# A nanobody interface with a DUF6966 domain-containing protein

The starting design is a 113-residue nanobody (VHH) that lays its CDRs and one framework face against a helix and the following loop of its target, a DUF6966 domain-containing protein from Candidatus Berkiella cookevillensis. All structures and outcomes come from comparing computed predictions, and none is measured.

Target sequence: MCKRRKVTQSEEMIKIIKEIMILIEYDYIGKENRYYKYFEIVLERLNKPHDLKKMVKELRGLFGGMGTFNDFLLHKDLVTLLIEENDRLEEQKENLFSLCEEILGSDFK

Starting binder sequence: EVQLVESGGGVVQPGGSLRLSCVASRIIVSEHNMAWYRQTPGNQRDWLATIFPTGRTRYADSVKGRFTVSRDNAKNTVYLQMNSLRPEDTALYYCRDSENDYWGQGTLVTVSS

Backbone model:
Amino acid sequence: MCKRRKVTQSEEMIKIIKEIMILIEYDYIGKENRYYKYFEIVLERLNKPHDLKKMVKELRGLFGGMGTFNDFLLHKDLVTLLIEENDRLEEQKENLFSLCEEILGSDFK
Amino acid sequence: EVQLVESGGGVVQPGGSLRLSCVASRIIVSEHNMAWYRQTPGNQRDWLATIFPTGRTRYADSVKGRFTVSRDNAKNTVYLQMNSLRPEDTALYYCRDSENDYWGQGTLVTVSS
Repeated sequence: MCKRRKVTQSEEMIKIIKEIMILIEYDYIGKENRYYKYFEIVLERLNKPHDLKKMVKELRGLFGGMGTFNDFLLHKDLVTLLIEENDRLEEQKENLFSLCEEILGSDFK
Repeated sequence: EVQLVESGGGVVQPGGSLRLSCVASRIIVSEHNMAWYRQTPGNQRDWLATIFPTGRTRYADSVKGRFTVSRDNAKNTVYLQMNSLRPEDTALYYCRDSENDYWGQGTLVTVSS
């Protein structure tokens, strides 16, 4: 009898980050994008022994004001937005934010 | 200064329902990530639910299917509909503007027979 095991918070974060990285590849800069490179490092750390709460504290900077990941948008070229891909990216930003809220509780800001 | 005022707490029997309200001033609730948290004595405040400017919602596993976060933009108010309440839902409930770390004063919910 096969029982489905519960997904850990680290595993859920890995899934969200992988989806974000796939979406960033649509941007005309592609894998050279600074957020793609940042998330590669985070993903590598998540696949090794780690302190998840400490890592989430480091992620707080993604969700600030102007100039953070929170206002990053995907472009087809220098001027043209990728509408559907940005809708998908926004949902994944929300998923990541809420997972961070769950992991840190009142300490996440 | 931002102020968030929670209300609607009280004493209810197991299986009952309550609706909490959070009235905000000096922010527009539809432009912020608005969240509900709860706290029992001696513990950190635990996240329960968030409503995003897009209108999408997210829930902690412990309350998914029982609690619903919503908002009324005309009243600048966020709601938490709590159904199928259990004794372990007894806590002080807080509204939060998660982006700017503003908190309300809390409203007490007691689930007891």

Numbering is sequential along each chain and follows no antibody scheme. In CDR2, binder F52 rests on target E94 and F97, while R56 and R58 form salt bridges with target E94 and E91, respectively. Binder N33 and S98 also lie against F97, and binder W47, T50 and S98 hydrogen-bond to target E101. Framework residues Y37, Q44, R45 and W103 meet the target from L104 to S106.

## CDR2 and CDR1 along the target helix

With F52->H in the first trial, the binder is predicted to bind far more loosely than the starting design, which is the incumbent. Phenylalanine covers target E94 and F97, whereas the histidine variant cannot be placed reliably. A smaller, more polar ring probably suits this surface poorly.

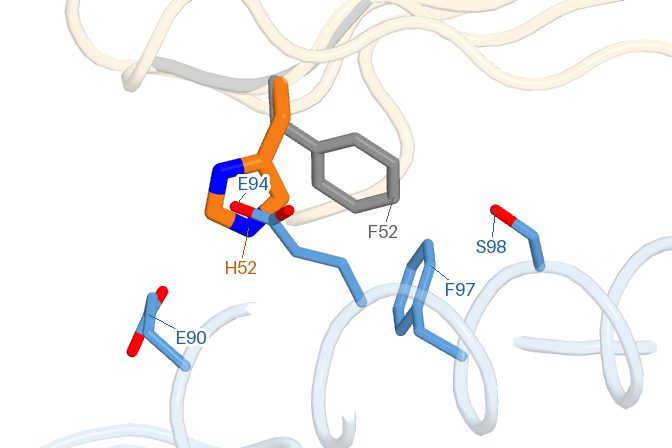
F52->H laid onto the earlier pose near target E94 and F97, with the old side chain gray, the new one orange and target residues blue. In every panel, a dashed line is a polar contact in that particular model; a bond that most other predictions lack is treated as absent in the text.

For F52->I, the prediction is greatly weakened binding, again without a dependable pose. Isoleucine is hydrophobic too, so the contact with target E94 and F97 seems to need the broad, flat shape of phenylalanine.

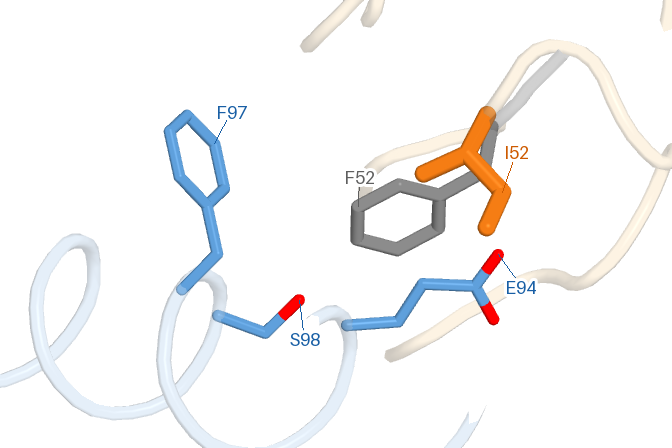
F52->I laid onto the earlier pose, with target E94, F97 and S98.

The R56->F variant is predicted to bind about as well as the incumbent and is not kept. Arginine lies against target E91 and pairs with E94, while phenylalanine only grazes target N70 and E90. Because the pose changes, the tie does not show that the salt bridge is dispensable.

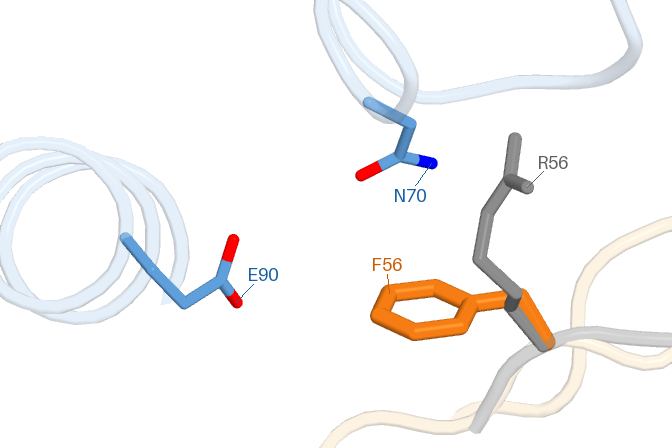
R56->F with the old binder laid onto the new pose, beside target N70 and E90.

In CDR1, N33->F hurts predicted binding severely. Both side chains contact target F97, but binder W47 and T50 lose their hydrogen bonds to target E101, and binder Y37 leaves G105. Binder R96 gains a salt bridge to E101 while nearing the like-charged target R60. The ring may therefore unsettle the wider interface.

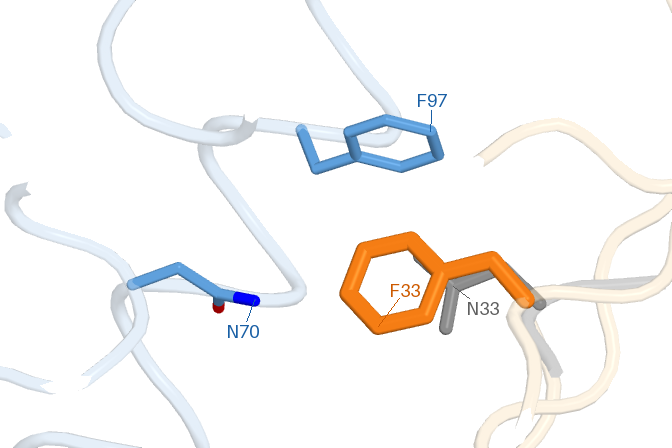
N33->F beside target N70 and F97.

## CDR3 at the target's C-terminus

Against the incumbent, D101->Y is predicted to be much weaker. Binder D101 only brushes target K109, and the variant has no reliable pose. That light contact does not explain so large a loss.

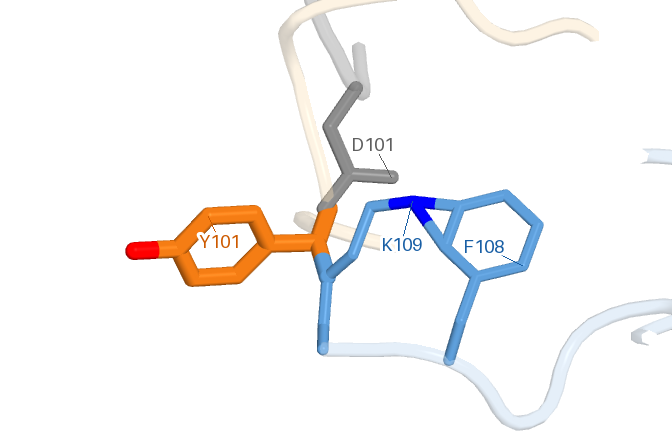
D101->Y beside target F108 and K109.

With N100->S, the binder is expected to bind much as before, and the incumbent stands. A marginal contact with target K109 disappears. Binder D101 gains a salt bridge to K109 while binder S98 loses its hydrogen bond to target E101, changes that may offset each other.

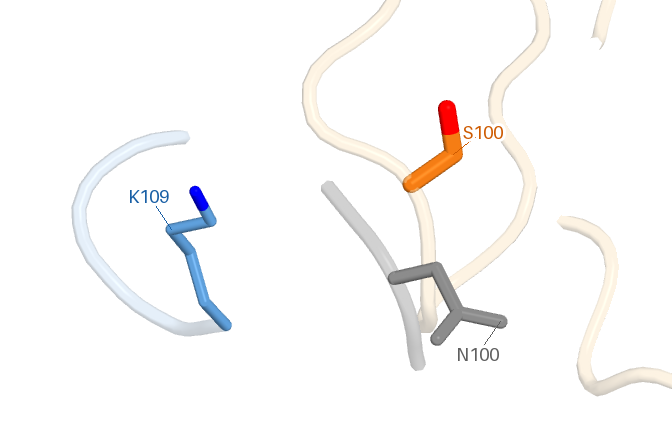
N100->S beside target K109.

## CDR2 near target N95

For R58->N, the prediction is improved binding, and the variant becomes the incumbent. Asparagine gives up the salt bridge to target E91, keeps the hydrogen bond to N95, and hydrogen-bonds to target S98 as well as resting against it. A short amide appears to fit these polar helix residues better than a long, flexible cation.

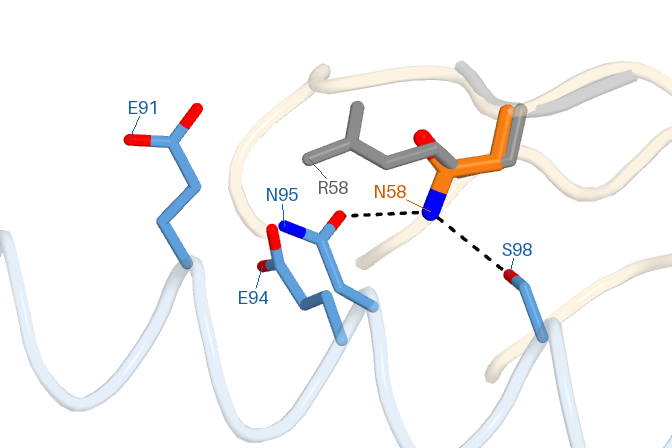
R58->N with target E91, E94, N95 and S98.

## CDR1 and CDR3 around target F97

The N33->Y variant is predicted to be a much weaker binder than the incumbent, which now carries N58. Tyrosine retains the contact with target F97 and adds a hydrogen bond to target N70, so its contacts leave the loss unexplained.

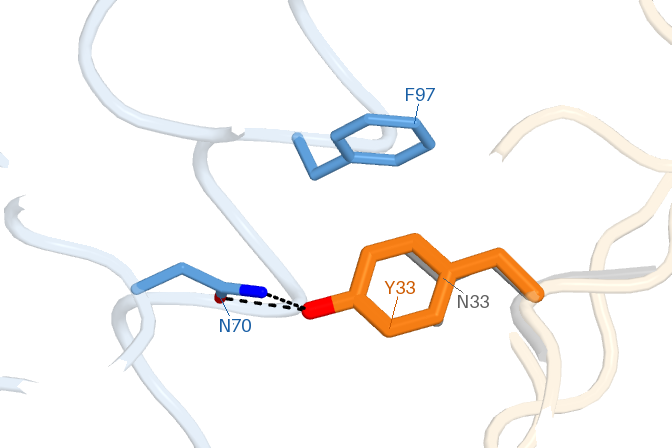
N33->Y beside target N70 and F97.

Next comes N33->F on the N58 background, where it again sharply reduces predicted binding. Asparagine sits against target F97, but the phenylalanine variant finds no trustworthy pose. In this background, a large ring at position 33 seems hard to accommodate.

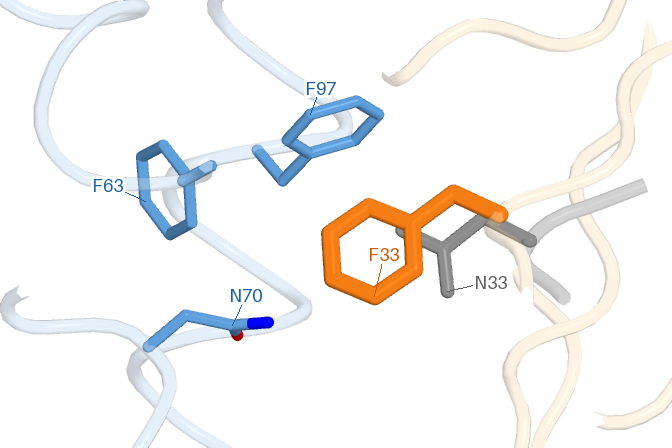
N33->F with target F63, N70 and F97.

Compared with the incumbent, binder S98->D is far weaker in predicted binding. Serine touches target F97 and hydrogen-bonds to target E101, whereas the variant's placement is uncertain. Aspartate removes the hydroxyl donor and probably repels the glutamate.

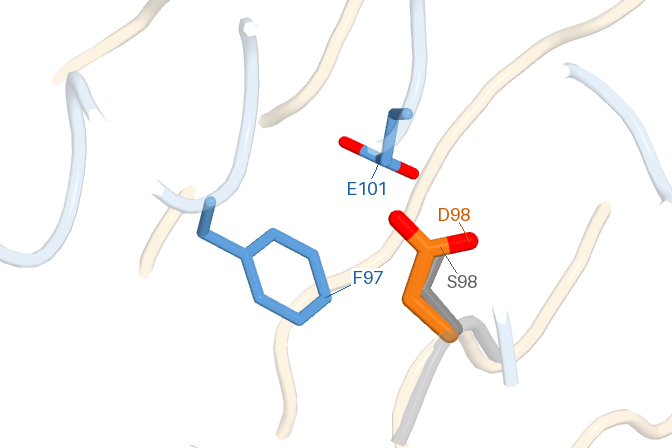
S98->D laid onto the earlier pose, with target F97 and E101.

Once E99->L is introduced, the binder is predicted to bind more tightly, and L99 joins N58 in the incumbent. In the preceding design, glutamate merely skims target N70. Leucine settles against target F63 and F97, and this nonpolar packing plausibly outweighs the loss of a hydrogen bond from binder R96 to the target S106 backbone.

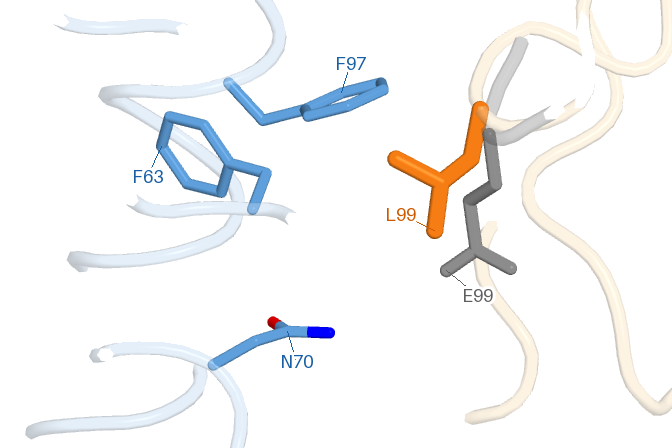
E99->L with target F63, N70 and F97.

For binder S98->T, computed binding is essentially unchanged, so serine stays. Threonine preserves the contact with target F97 and the hydrogen bond to target E101, and adds packing against E101. The shared hydroxyl appears to matter more than the extra methyl group.

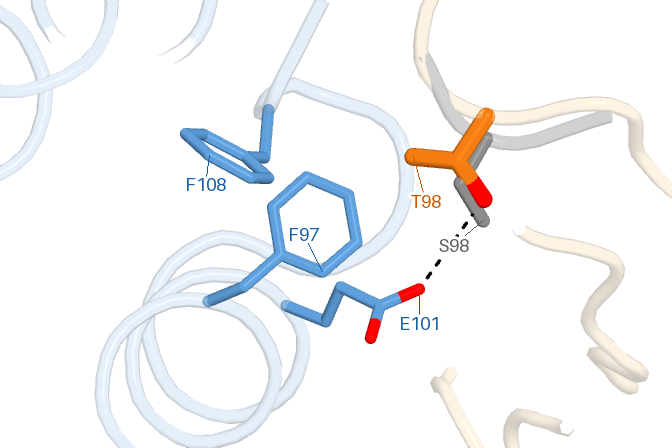
S98->T with target F97, E101 and F108.

## The charged edges of the interface

The D101->Q variant is modelled as a far weaker binder than the incumbent. Binder D101 lies just within reach of target F108 and K109, and glutamine leaves the pose unresolved. The negative charge may help near the lysine, though such faint contacts cannot establish this.

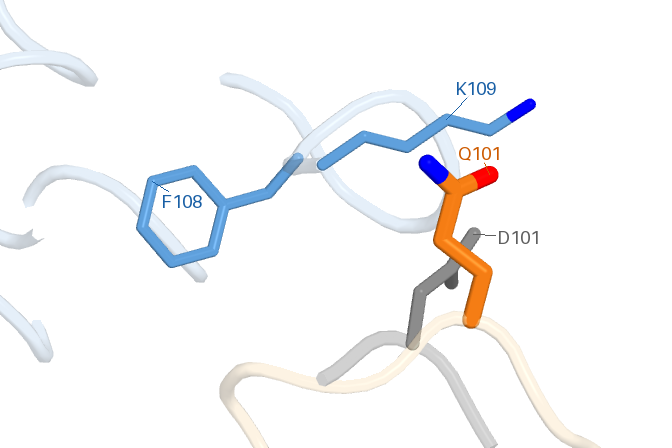
D101->Q laid onto the earlier pose, with target F108 and K109.

In CDR2, R56->Y hurts predicted binding badly and yields no credible pose. The incumbent's arginine forms salt bridges with target D87 and E94 and lies along E91 and E94. Neutral tyrosine presumably cannot hold this acidic patch in the same way, and the earlier tie with phenylalanine involves a different pose.

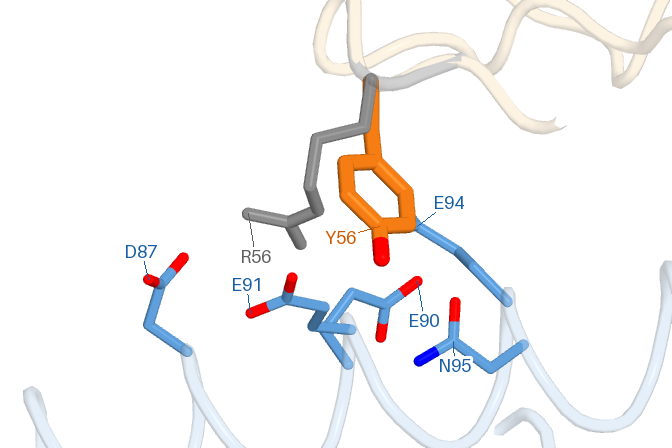
R56->Y laid onto the earlier pose, with target D87, E91 and E94.

## The F97 patch and its surroundings

Relative to the incumbent, N33->Q is predicted to be weaker. The longer amide still meets target F97, but packing is lost between binder R45, F52 and R56 and target S106, F97 and E94, respectively. New framework contacts with target S106 and E102 apparently do not compensate.

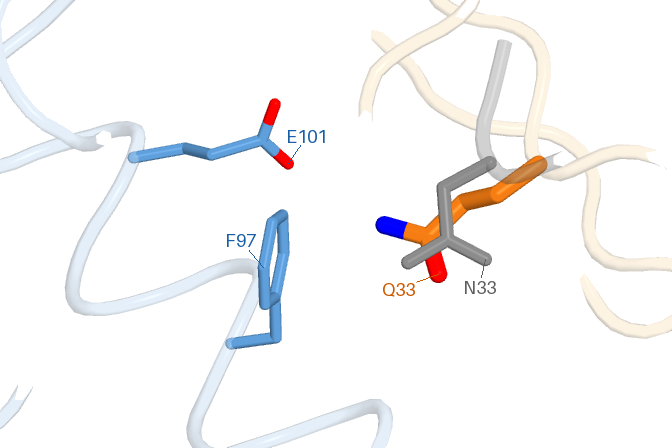
N33->Q beside target F97 and E101.

With N33->Y on the background of N58 and L99, the binder is predicted to bind more tightly and becomes the incumbent. As before, tyrosine keeps the contact with target F97 and adds a hydrogen bond to N70. The binder L99 backbone gains a hydrogen bond to target R60, although binder F52 leaves F97 and binder D61 approaches the like-charged target E102. Only E99->L separates this variant from the earlier, much weaker tyrosine variant, so the predicted benefit depends on position 99. Leucine may give the ring a more suitable environment than glutamate does.

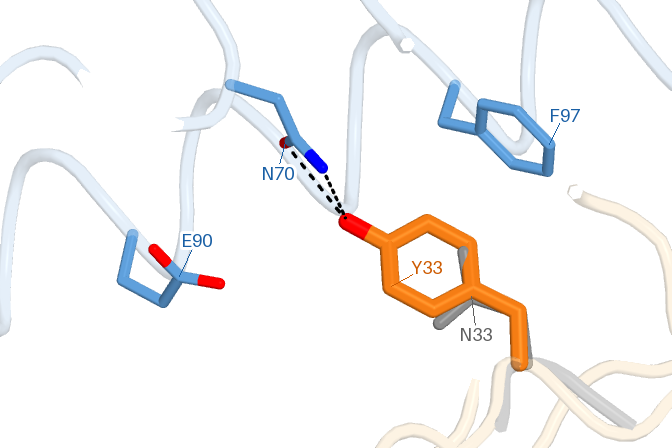
N33->Y with target N70, E90 and F97.

For F52->I on this background, the prediction is again greatly weakened binding, with no well-defined pose. Although binder F52 now packs only against target E94, a branched aliphatic side chain still seems unable to replace its ring.

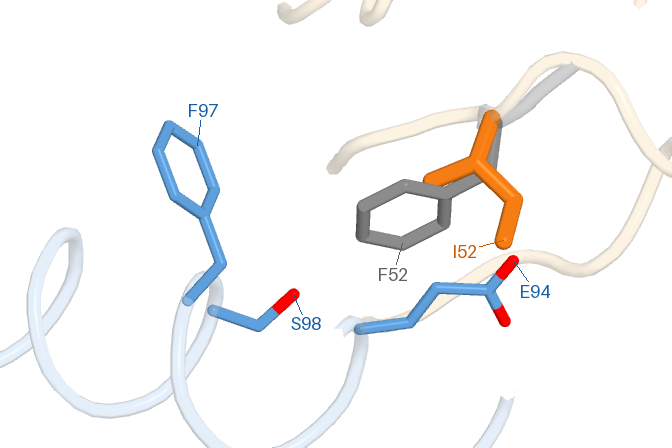
F52->I laid onto the earlier pose, near target E94, F97 and S98.

The D101->Y variant is predicted to be a weaker binder than the incumbent. Tyrosine packs against target K109, which aspartate scarcely reaches. As with glutamine, the lost charge may be the cost, but the contacts alone do not account for it.

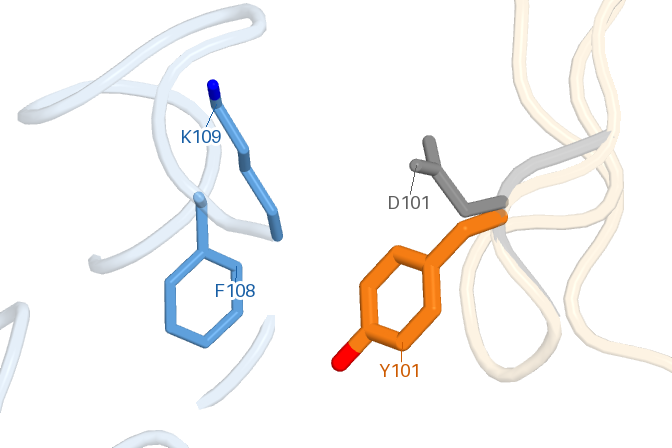
D101->Y with target F108 and K109.

Back in CDR1, Y33->G greatly reduces predicted binding. Glycine loses both the hydrogen bond to target N70 and the packing against F97. Binder R56, S98 and L99 also lose their polar links to target D87, E101 and R60, respectively, which suggests that tyrosine helps to seat the other loops.

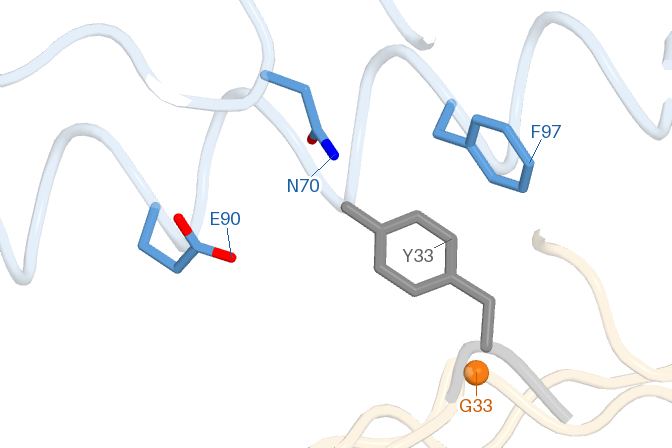
Y33->G with target N70, E90 and F97.

## The whole interface

The best design overall is N33->Y + R58->N + E99->L. It is predicted to bind far better than the starting design, and its interface is modelled with confidence.

Final binder sequence: EVQLVESGGGVVQPGGSLRLSCVASRIIVSEHYMAWYRQTPGNQRDWLATIFPTGRTNYADSVKGRFTVSRDNAKNTVYLQMNSLRPEDTALYYCRDSLNDYWGQGTLVTVSS

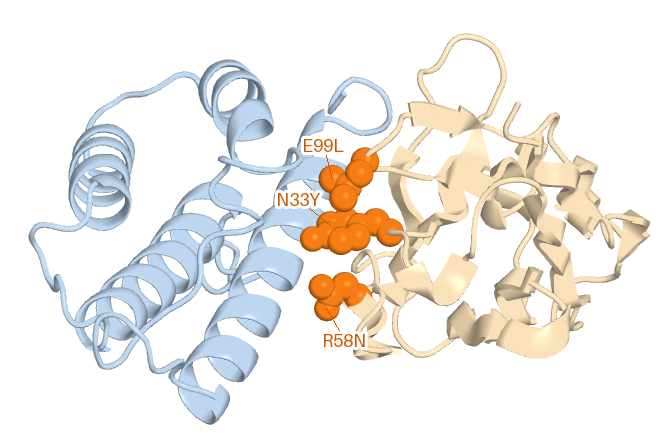
The whole final complex, with the target pale blue, the binder pale orange and the side chains that differ from the start as orange spheres.

The predictions favor a binder that covers target F63 and F97 with nonpolar surface and satisfies the polar groups around them. Leucine at binder position 99 supplies that cover, and in its presence tyrosine at 33 spans target F97 and N70. Along the helix, they favor phenylalanine at binder position 52, arginine at 56 facing target D87 and E94, a short amide at 58 facing target N95 and S98, and a small hydroxyl side chain at 98 facing target E101. Framework contacts from target E101 to S106 persist, although no trial mutates the framework.

The predictions disfavor histidine or isoleucine at binder position 52, tyrosine at 56, an acid at 98 or 99, and replacement of binder D101 by glutamine or tyrosine. At position 33, they disfavor glycine, glutamine and, while E99 remains, either aromatic ring tried, so positions 33 and 99 are best chosen together.